Engineer: The target is an RNA-binding S4 domain-containing protein from Synechococcales, possibly just one domain of it: MAVRFELRPVAELALPAPRPQRDLHTVEASQRLDAVASAGFGLSRNRMATLIREGAVRINWKVVTSPSRELAVGERVQLEGRGELRVEGVSETKRGCWRIHLIRS

The starting binder is a nanobody, numbered sequentially along its chain: QVQLQESGGGLVQPGGSLRLSCAASGRTSDIRRSSWFRQAPGKEREFVATAWPLSGTTFYADSVQGRFTVSRDNAKNTVYLQMNSLKPEDTAVYYCAIRLAVGYGGFQDYWGQGTQVTVSS

The predicted pose of the binder on its target:
Amino acid sequence: MAVRFELRPVAELALPAPRPQRDLHTVEASQRLDAVASAGFGLSRNRMATLIREGAVRINWKVVTSPSRELAVGERVQLEGRGELRVEGVSETKRGCWRIHLIRS
Amino acid sequence: QVQLQESGGGLVQPGGSLRLSCAASGRTSDIRRSSWFRQAPGKEREFVATAWPLSGTTFYADSVQGRFTVSRDNAKNTVYLQMNSLKPEDTAVYYCAIRLAVGYGGFQDYWGQGTQVTVSS
């Protein structure tokens, strides 16, 4: 089993509470980073693209500066100071758009 | 060689204010990101604030939102953290971090040595 605790002076350690998580569902024309992250973090598409280009965004902890980078299930998108999105599911709609399930934390 | 000099820490009573400064010297380029973090004894380092100048975006940790403000003086290559309505739980060593552009489209992050802020009654 994985170690769950760090040593604390007063009691057997309680694990840190998980960050609050929020399920988000969005429909986008593509799986582009700028589209998905703008929806997930609640920022305008243009502001999100600028943040990506200036290096504010990581996918799986590696900096990505291309707003057009397509996301896949299982990837985690980090924006420092705003949190993390995890791509939980992606499915195509009848009209050729993409329904994307995100967990924001 | 780039060096960061933090200043402005100290002892303050609850409800008081401090302004931290982080001055970058040496071979500097435009600041591409400025951030503040803090670490209380026995705790993990936590995010406080960050500013992204190209997008004009600033983010704050929930615990400081509305009380702390990041600003900068580009002519002096200095970033500030204005801390108002200080509380005992704000007691920590505060670190500034800046990102500068380097050649060929790269970035380099620099960290200050930290400045102590103590809020006690």

Where does it sit?

Analyst: Mainly its CDR2 loop meets the target. Binder Trp52, Leu54, Ser55 and Thr57 lie along the target's helical stretch from Arg47 to Glu54, while Phe59 reaches target Leu79, Gly81 and Arg82. In CDR1, Arg33 forms a salt bridge with target Glu80, and in CDR3, Arg99 hydrogen-bonds to the backbone of target Gly55. All structures and binding effects here are computed and would need experiments to confirm them.

Engineer: Do Arg33Gly, Thr50Arg and Leu54Phe in the binder strengthen binding?

Analyst: No, predicted binding gets much weaker, with no reliable pose. The substitutions remove the salt bridge to target Glu80, put a long cation beside that residue, and enlarge the side chain resting on target Glu54. Their effects can't be separated.

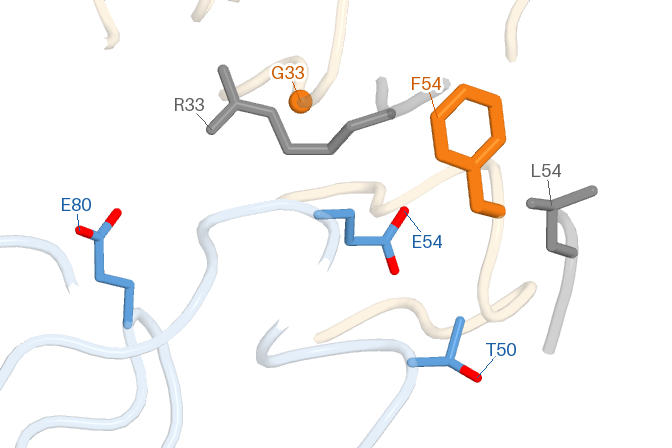
Leu54Phe and Arg33Gly near target Thr50, Glu54 and Glu80, with old side chains gray, new ones orange and target residues blue. Each close-up shows one of several predicted models, with close polar atoms joined by dashes; the text follows the consensus of the predictions, so the two can differ.

Engineer: If the binder carried Arg33Phe and Thr57Phe, would binding get stronger?

Analyst: No, it is expected to weaken sharply, and the placement becomes uncertain. Thr57 hydrogen-bonds to target Arg47 and touches Leu51. A phenyl ring can't make that bond and may be too bulky, though Arg33's salt bridge is also removed.

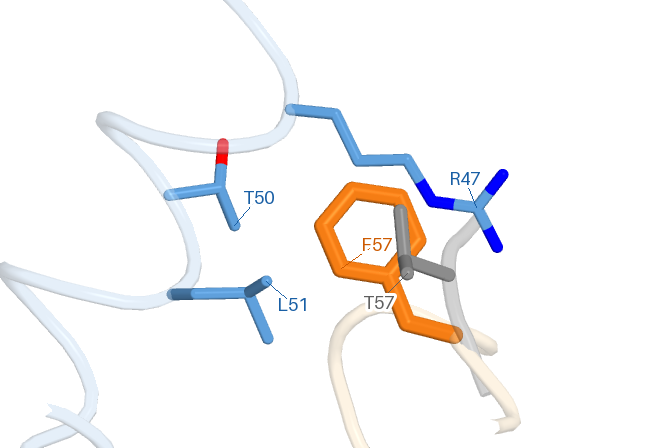
Thr57Phe with target Arg47, Thr50 and Leu51.

Engineer: Can Ser29Asp and Pro53Val be regarded as beneficial?

Analyst: Yes, they are predicted to help, and this mutant becomes the running best. Position 29 in CDR1 has no lasting contact, and 53 only grazes target Glu54, before and after. However, target Glu80 trades contact with framework Phe47 for packing against Arg33 and Trp52, and gains a salt bridge from Arg99. Replacing the rigid proline may let CDR2 settle differently, but neither substitution is isolated.

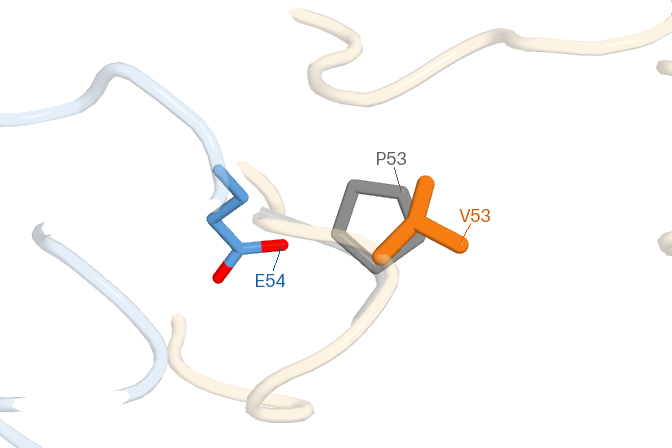
Pro53Val beside target Glu54.

Engineer: Would a mutant with Thr57Asp and Phe59Ser outcompete the running best?

Analyst: No, it is predicted to lose. Asp57 gains salt bridges with target Arg47 and Arg82, but Ser59 keeps only target Gly81, giving up Leu79 and Arg82. The new charge pairs apparently don't repay the lost aromatic packing.

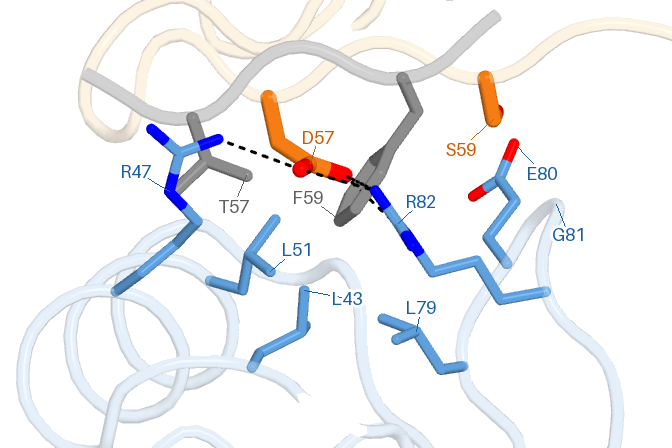
Phe59Ser and Thr57Asp among target Arg47, Leu51, Leu79, Gly81 and Arg82.

Engineer: Do Arg33Leu and Leu54Ile strengthen binding?

Analyst: No, computed binding falls steeply, without a dependable pose. Leucine can't pair with target Glu80, and isoleucine branches close to a backbone that hydrogen-bonds to target Glu54. Either could matter.

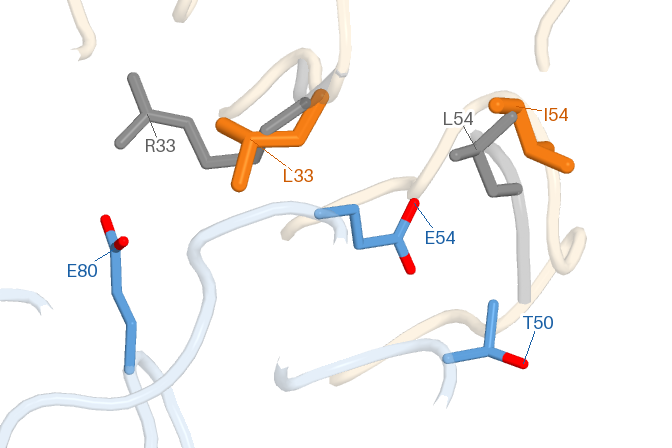
Leu54Ile and Arg33Leu near target Thr50, Glu54 and Glu80.

Engineer: If the binder carried Arg33Gly alone, would binding get stronger?

Analyst: Yes, it is predicted to, and this is now the running best. Gly33 gives up both packing and the salt bridge with target Glu80, so contacts don't explain the gain. Perhaps Arg99, which now pairs with Glu80, makes another arginine unnecessary. The first mutant also had Gly33, but with other substitutions and a different background.

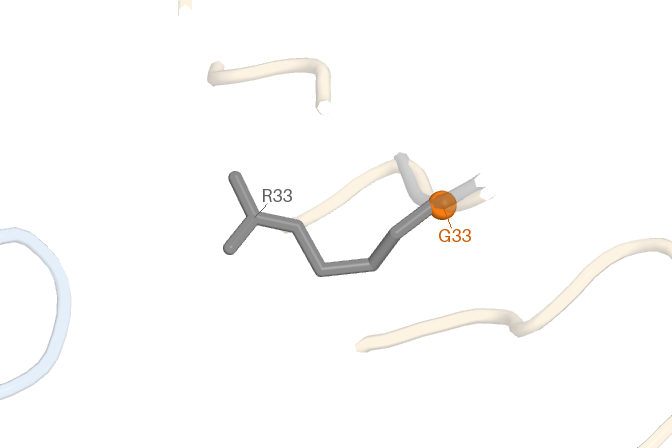
Arg33Gly, with no target residue close enough to draw.

Engineer: Can Phe59Tyr be regarded as beneficial?

Analyst: No, it is predicted to be highly detrimental, leaving no convincing pose. Phe59 lies against target Leu79, Gly81 and Arg82. Tyrosine adds only a hydroxyl, which suggests that this spot lacks room or a partner for a polar tip.

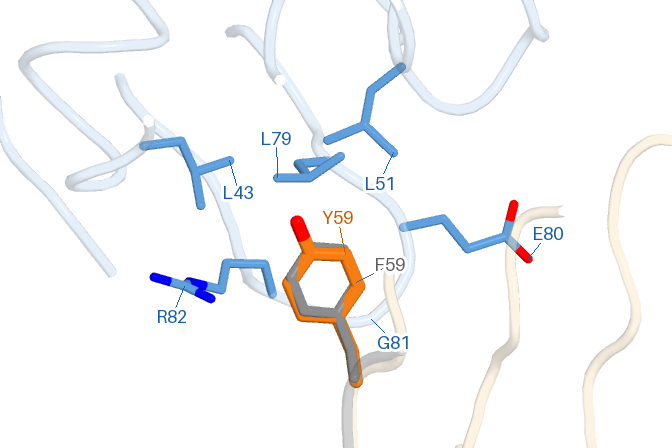
Phe59Tyr with target Leu43, Leu51, Leu79, Gly81 and Arg82.

Engineer: Would a mutant with Ser55His, Arg99Lys and Phe107Leu outcompete the running best?

Analyst: No, it is expected to lose badly, and it docks differently. Ser55 hydrogen-bonds to target Glu54, whereas His55 sits by target Arg58 and Glu80. Lys99 pairs with target Glu54 instead of Glu80. In CDR3, Phe107 covers target Glu54, Gly55, Val63 and Thr65, but Leu107 moves to Leu51, Leu79 and Arg82. The new contacts seem a poor replacement for the original arrangement.

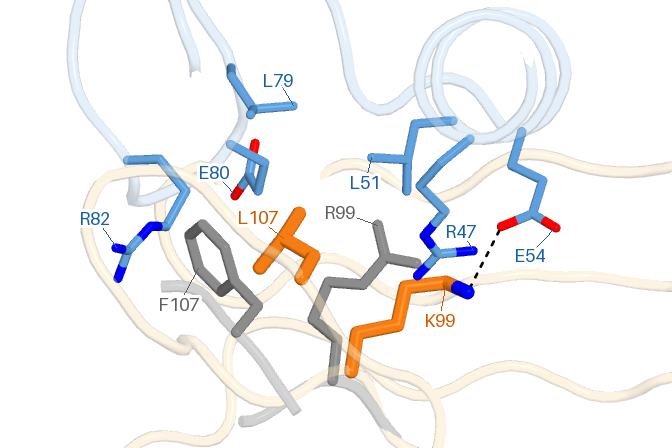
Phe107Leu and Arg99Lys with target Arg47, Leu51, Glu54, Leu79, Glu80 and Arg82.

Engineer: Does Trp52Arg strengthen binding?

Analyst: No, predicted binding is far weaker, and no clear pose emerges. Trp52 spans target Leu51, Glu54, Gly55, Ala56 and Glu80. Arginine might seem to suit the glutamates, but it probably can't replace that broad, flat ring.

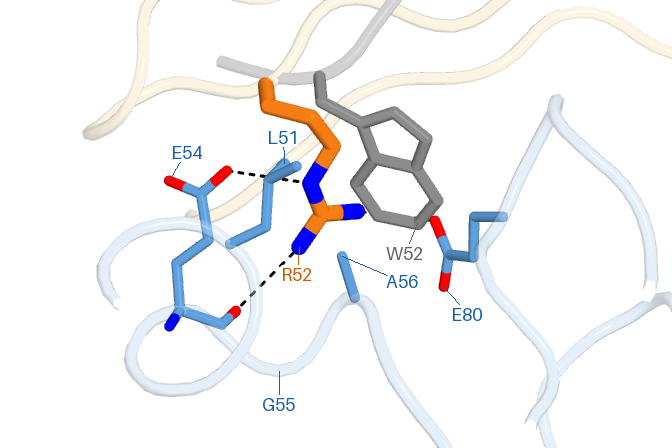
Trp52Arg among target Leu51, Glu54, Gly55, Ala56 and Glu80.

Engineer: If the binder carried Thr57Val, Leu100Ser and Val102Ile, would binding get stronger?

Analyst: Yes, modelled binding improves, and all three enter the running best. Val57 swaps threonine's hydrogen bond to target Arg47 for packing against it, and keeps target Leu51. A similarly sized nonpolar group plausibly suits those hydrocarbon surfaces. CDR3 positions 100 and 102 make no stable contact either way, but could contribute indirectly.

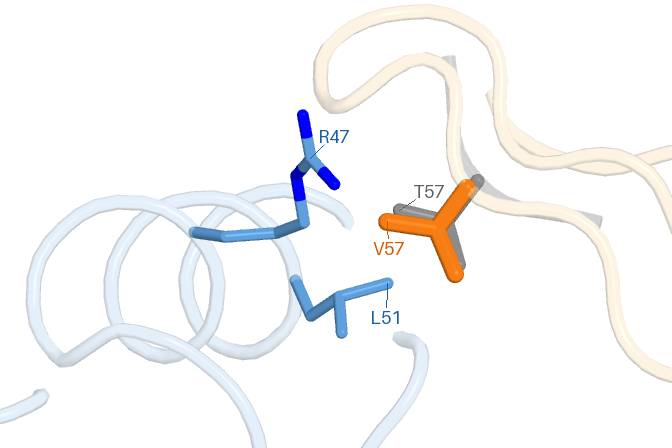
Thr57Val with target Arg47 and Leu51.

Engineer: Can Asp30Gly be regarded as beneficial?

Analyst: No, it looks inconsequential in the prediction, so Asp30 stays. Neither residue at this CDR1 position keeps contact with the target.

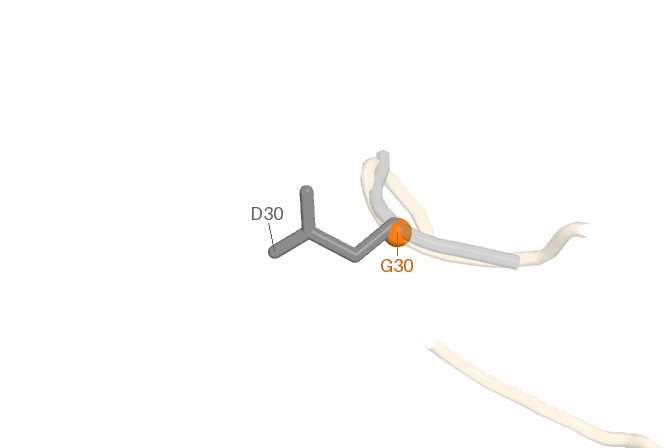
Asp30Gly, with no target residue near enough to show.

Engineer: Would a mutant with Ser55Glu and Phe107Tyr outcompete the running best?

Analyst: No, it is predicted to fall far behind, with no trustworthy pose. Glu55 would put a negative charge where serine bonds to target Glu54, and Tyr107 adds a hydroxyl to the ring by target Val63 and Thr65. Repulsion or crowding could be responsible.

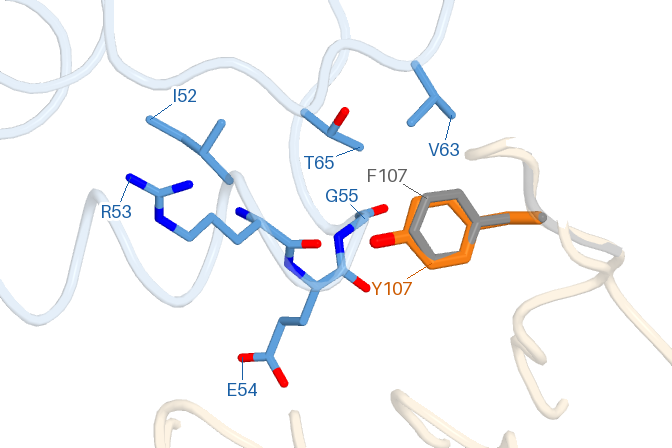
Phe107Tyr near target Glu54, Gly55, Val63 and Thr65.

Engineer: Do Trp52Phe, Arg99Gln and Asp109Gln strengthen binding?

Analyst: No, computed binding is much weaker, and the pose is unresolved. The ring at 52 shrinks, position 99 loses the charge that pairs with target Glu80, and CDR3 position 109 loses an acid that brushes target Arg58. The first two look likelier causes, since they have more contact.

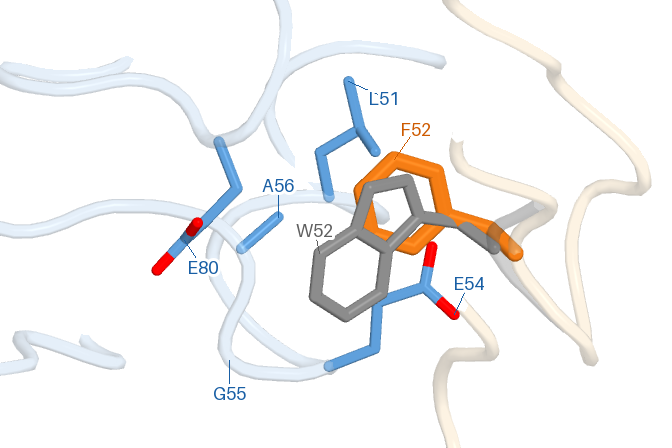
Trp52Phe with target Leu51, Glu54, Gly55, Ala56 and Glu80.

Engineer: If the binder carried Ser55Thr, would binding get stronger?

Analyst: No, it is expected to weaken greatly. Thr55 still packs against target Thr50 and Leu51 and keeps the hydrogen bonds to Glu54, so the contacts alone don't explain it. The pose does shift, suggesting that even an extra methyl group fits poorly.

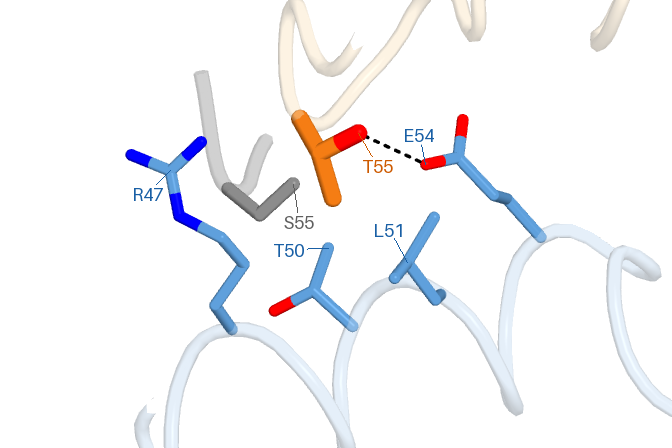
Ser55Thr with target Arg47, Thr50, Leu51 and Glu54.

Engineer: Can Trp52Tyr and Phe107Gln be regarded as beneficial?

Analyst: No, they are predicted to be very detrimental. Tyr52 hydrogen-bonds to the backbone of target Glu80 but stops packing against it and Gly55. Gln107 bonds to target Gly55's backbone but leaves Glu54 and Thr65. Binder Ser35 gains a bond to target Glu80, while Val53 and Arg99 lose theirs to target Glu54 and Gly55. The new polar contacts seem not to compensate for the reduced ring coverage.

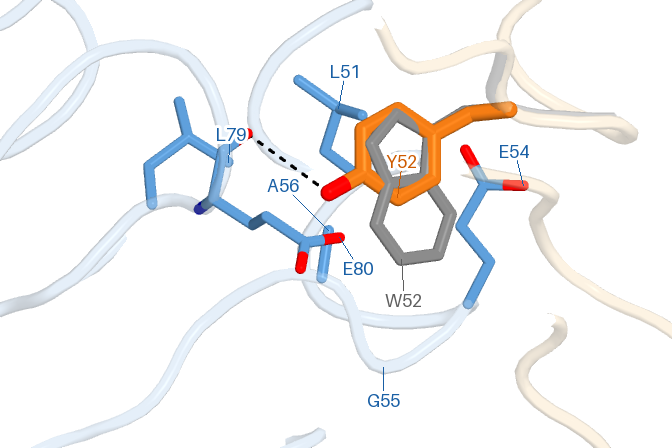
Trp52Tyr with target Leu51, Glu54, Gly55, Ala56 and Glu80.

Engineer: Would a mutant with Leu54Gly, Arg99Asn and Gly105Lys outcompete the running best?

Analyst: No, it is predicted to lose by a wide margin. Gly54 keeps the backbone bond to target Glu54 but not the packing. Asn99 loses the Gly55 bond and the Glu80 salt bridge. Position 105 in CDR3 goes from grazing target Thr65 to grazing Arg58. Binder Val53 and Phe107 lose contacts too, suggesting a general loosening.

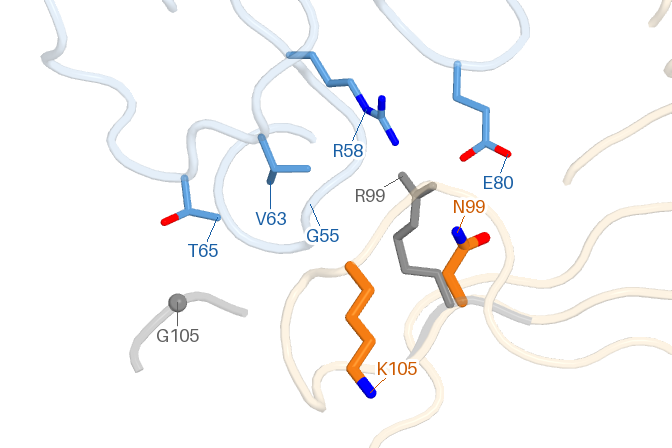
Arg99Asn and Gly105Lys near target Gly55, Arg58, Thr65 and Glu80.

Engineer: Do Arg32Lys, Thr50Ala and Asp109Tyr strengthen binding?

Analyst: No, modelled binding drops markedly. Lys32 in CDR1 only skims target Glu54, where arginine packs, and Ala50 loses a faint contact with target Glu80. Tyr109 hydrogen-bonds to Glu80, but binder Arg99 moves away from target Arg58 and loses its Gly55 bond. That lost bond may outweigh any relief of charge repulsion.

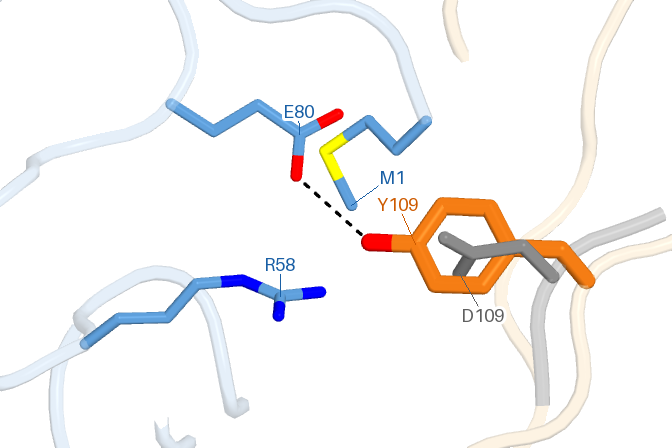
Asp109Tyr near target Arg58 and Glu80.

Engineer: If the binder carried Ser55Arg, would binding get stronger?

Analyst: No, it is predicted to weaken severely, with no settled pose. Arginine could in principle pair with target Glu54, but serine's niche against target Thr50 and Leu51 is probably too small for it.

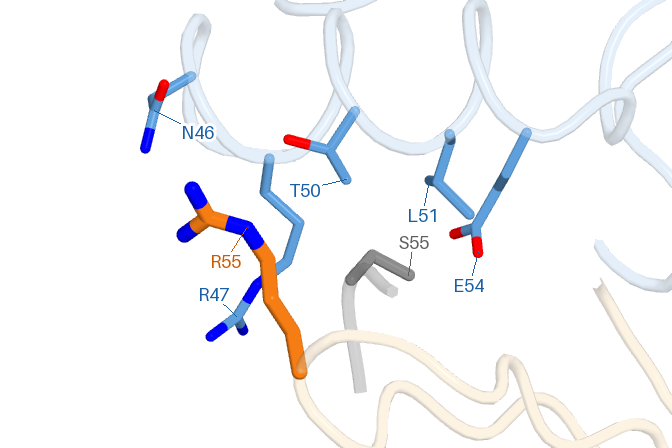
Ser55Arg by target Arg47, Thr50, Leu51 and Glu54.

Engineer: Can Ser55Phe, Arg99Tyr and Phe107Lys be regarded as beneficial?

Analyst: No, they are expected to be strongly detrimental, and the binder can't be placed reliably. They put a ring in serine's niche, remove the charge facing target Glu80, and replace the ring over target Val63 with a cation. Any of these could contribute.

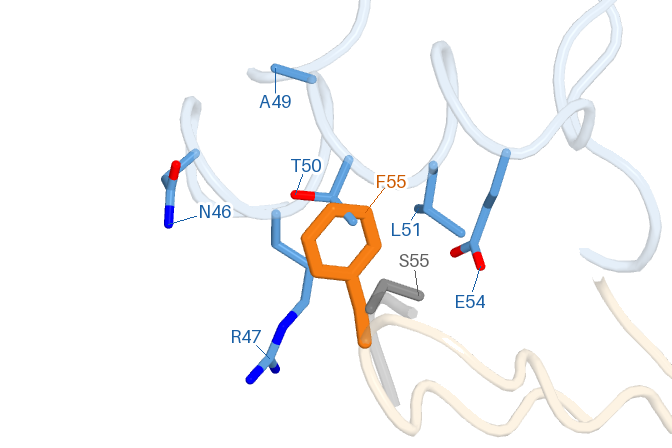
Ser55Phe by target Arg47, Thr50, Leu51 and Glu54.

Engineer: Which design is best overall?

Analyst: The one carrying Ser29Asp, Arg33Gly, Pro53Val, Thr57Val, Leu100Ser and Val102Ile. It is predicted to bind far better than the start, with moderate confidence in its interface. Its sequence is: QVQLQESGGGLVQPGGSLRLSCAASGRTDDIRGSSWFRQAPGKEREFVATAWVLSGVTFYADSVQGRFTVSRDNAKNTVYLQMNSLKPEDTAVYYCAIRSAIGYGGFQDYWGQGTQVTVSS

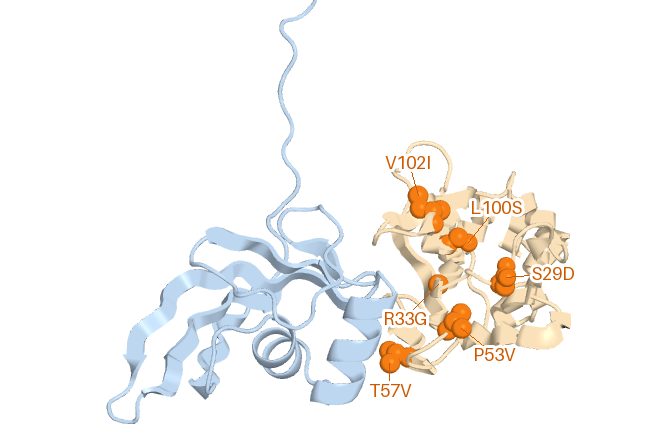
The whole final complex, with the target pale blue, the binder pale orange and side chains that differ from the start as orange spheres.

Engineer: What does this target want from a binder?

Analyst: The predictions favor aromatic packing: binder Trp52 across target Leu51, Gly55 and Ala56, Phe59 against target Leu79, Gly81 and Arg82, and probably Phe107 over target Val63 and Thr65. They also favor engaging target Glu54 through the backbone of binder residues 53 to 55 and a small serine at 55.

With less certainty, since these positions change only alongside others, they favor Leu54, a compact nonpolar residue at 57, and Arg99 linking target Gly55 and Glu80. With that link present, glycine is preferred to arginine at 33. They argue against enlarging Ser55, adding a hydroxyl to Phe59, or trading ring packing for extra salt bridges and hydrogen bonds.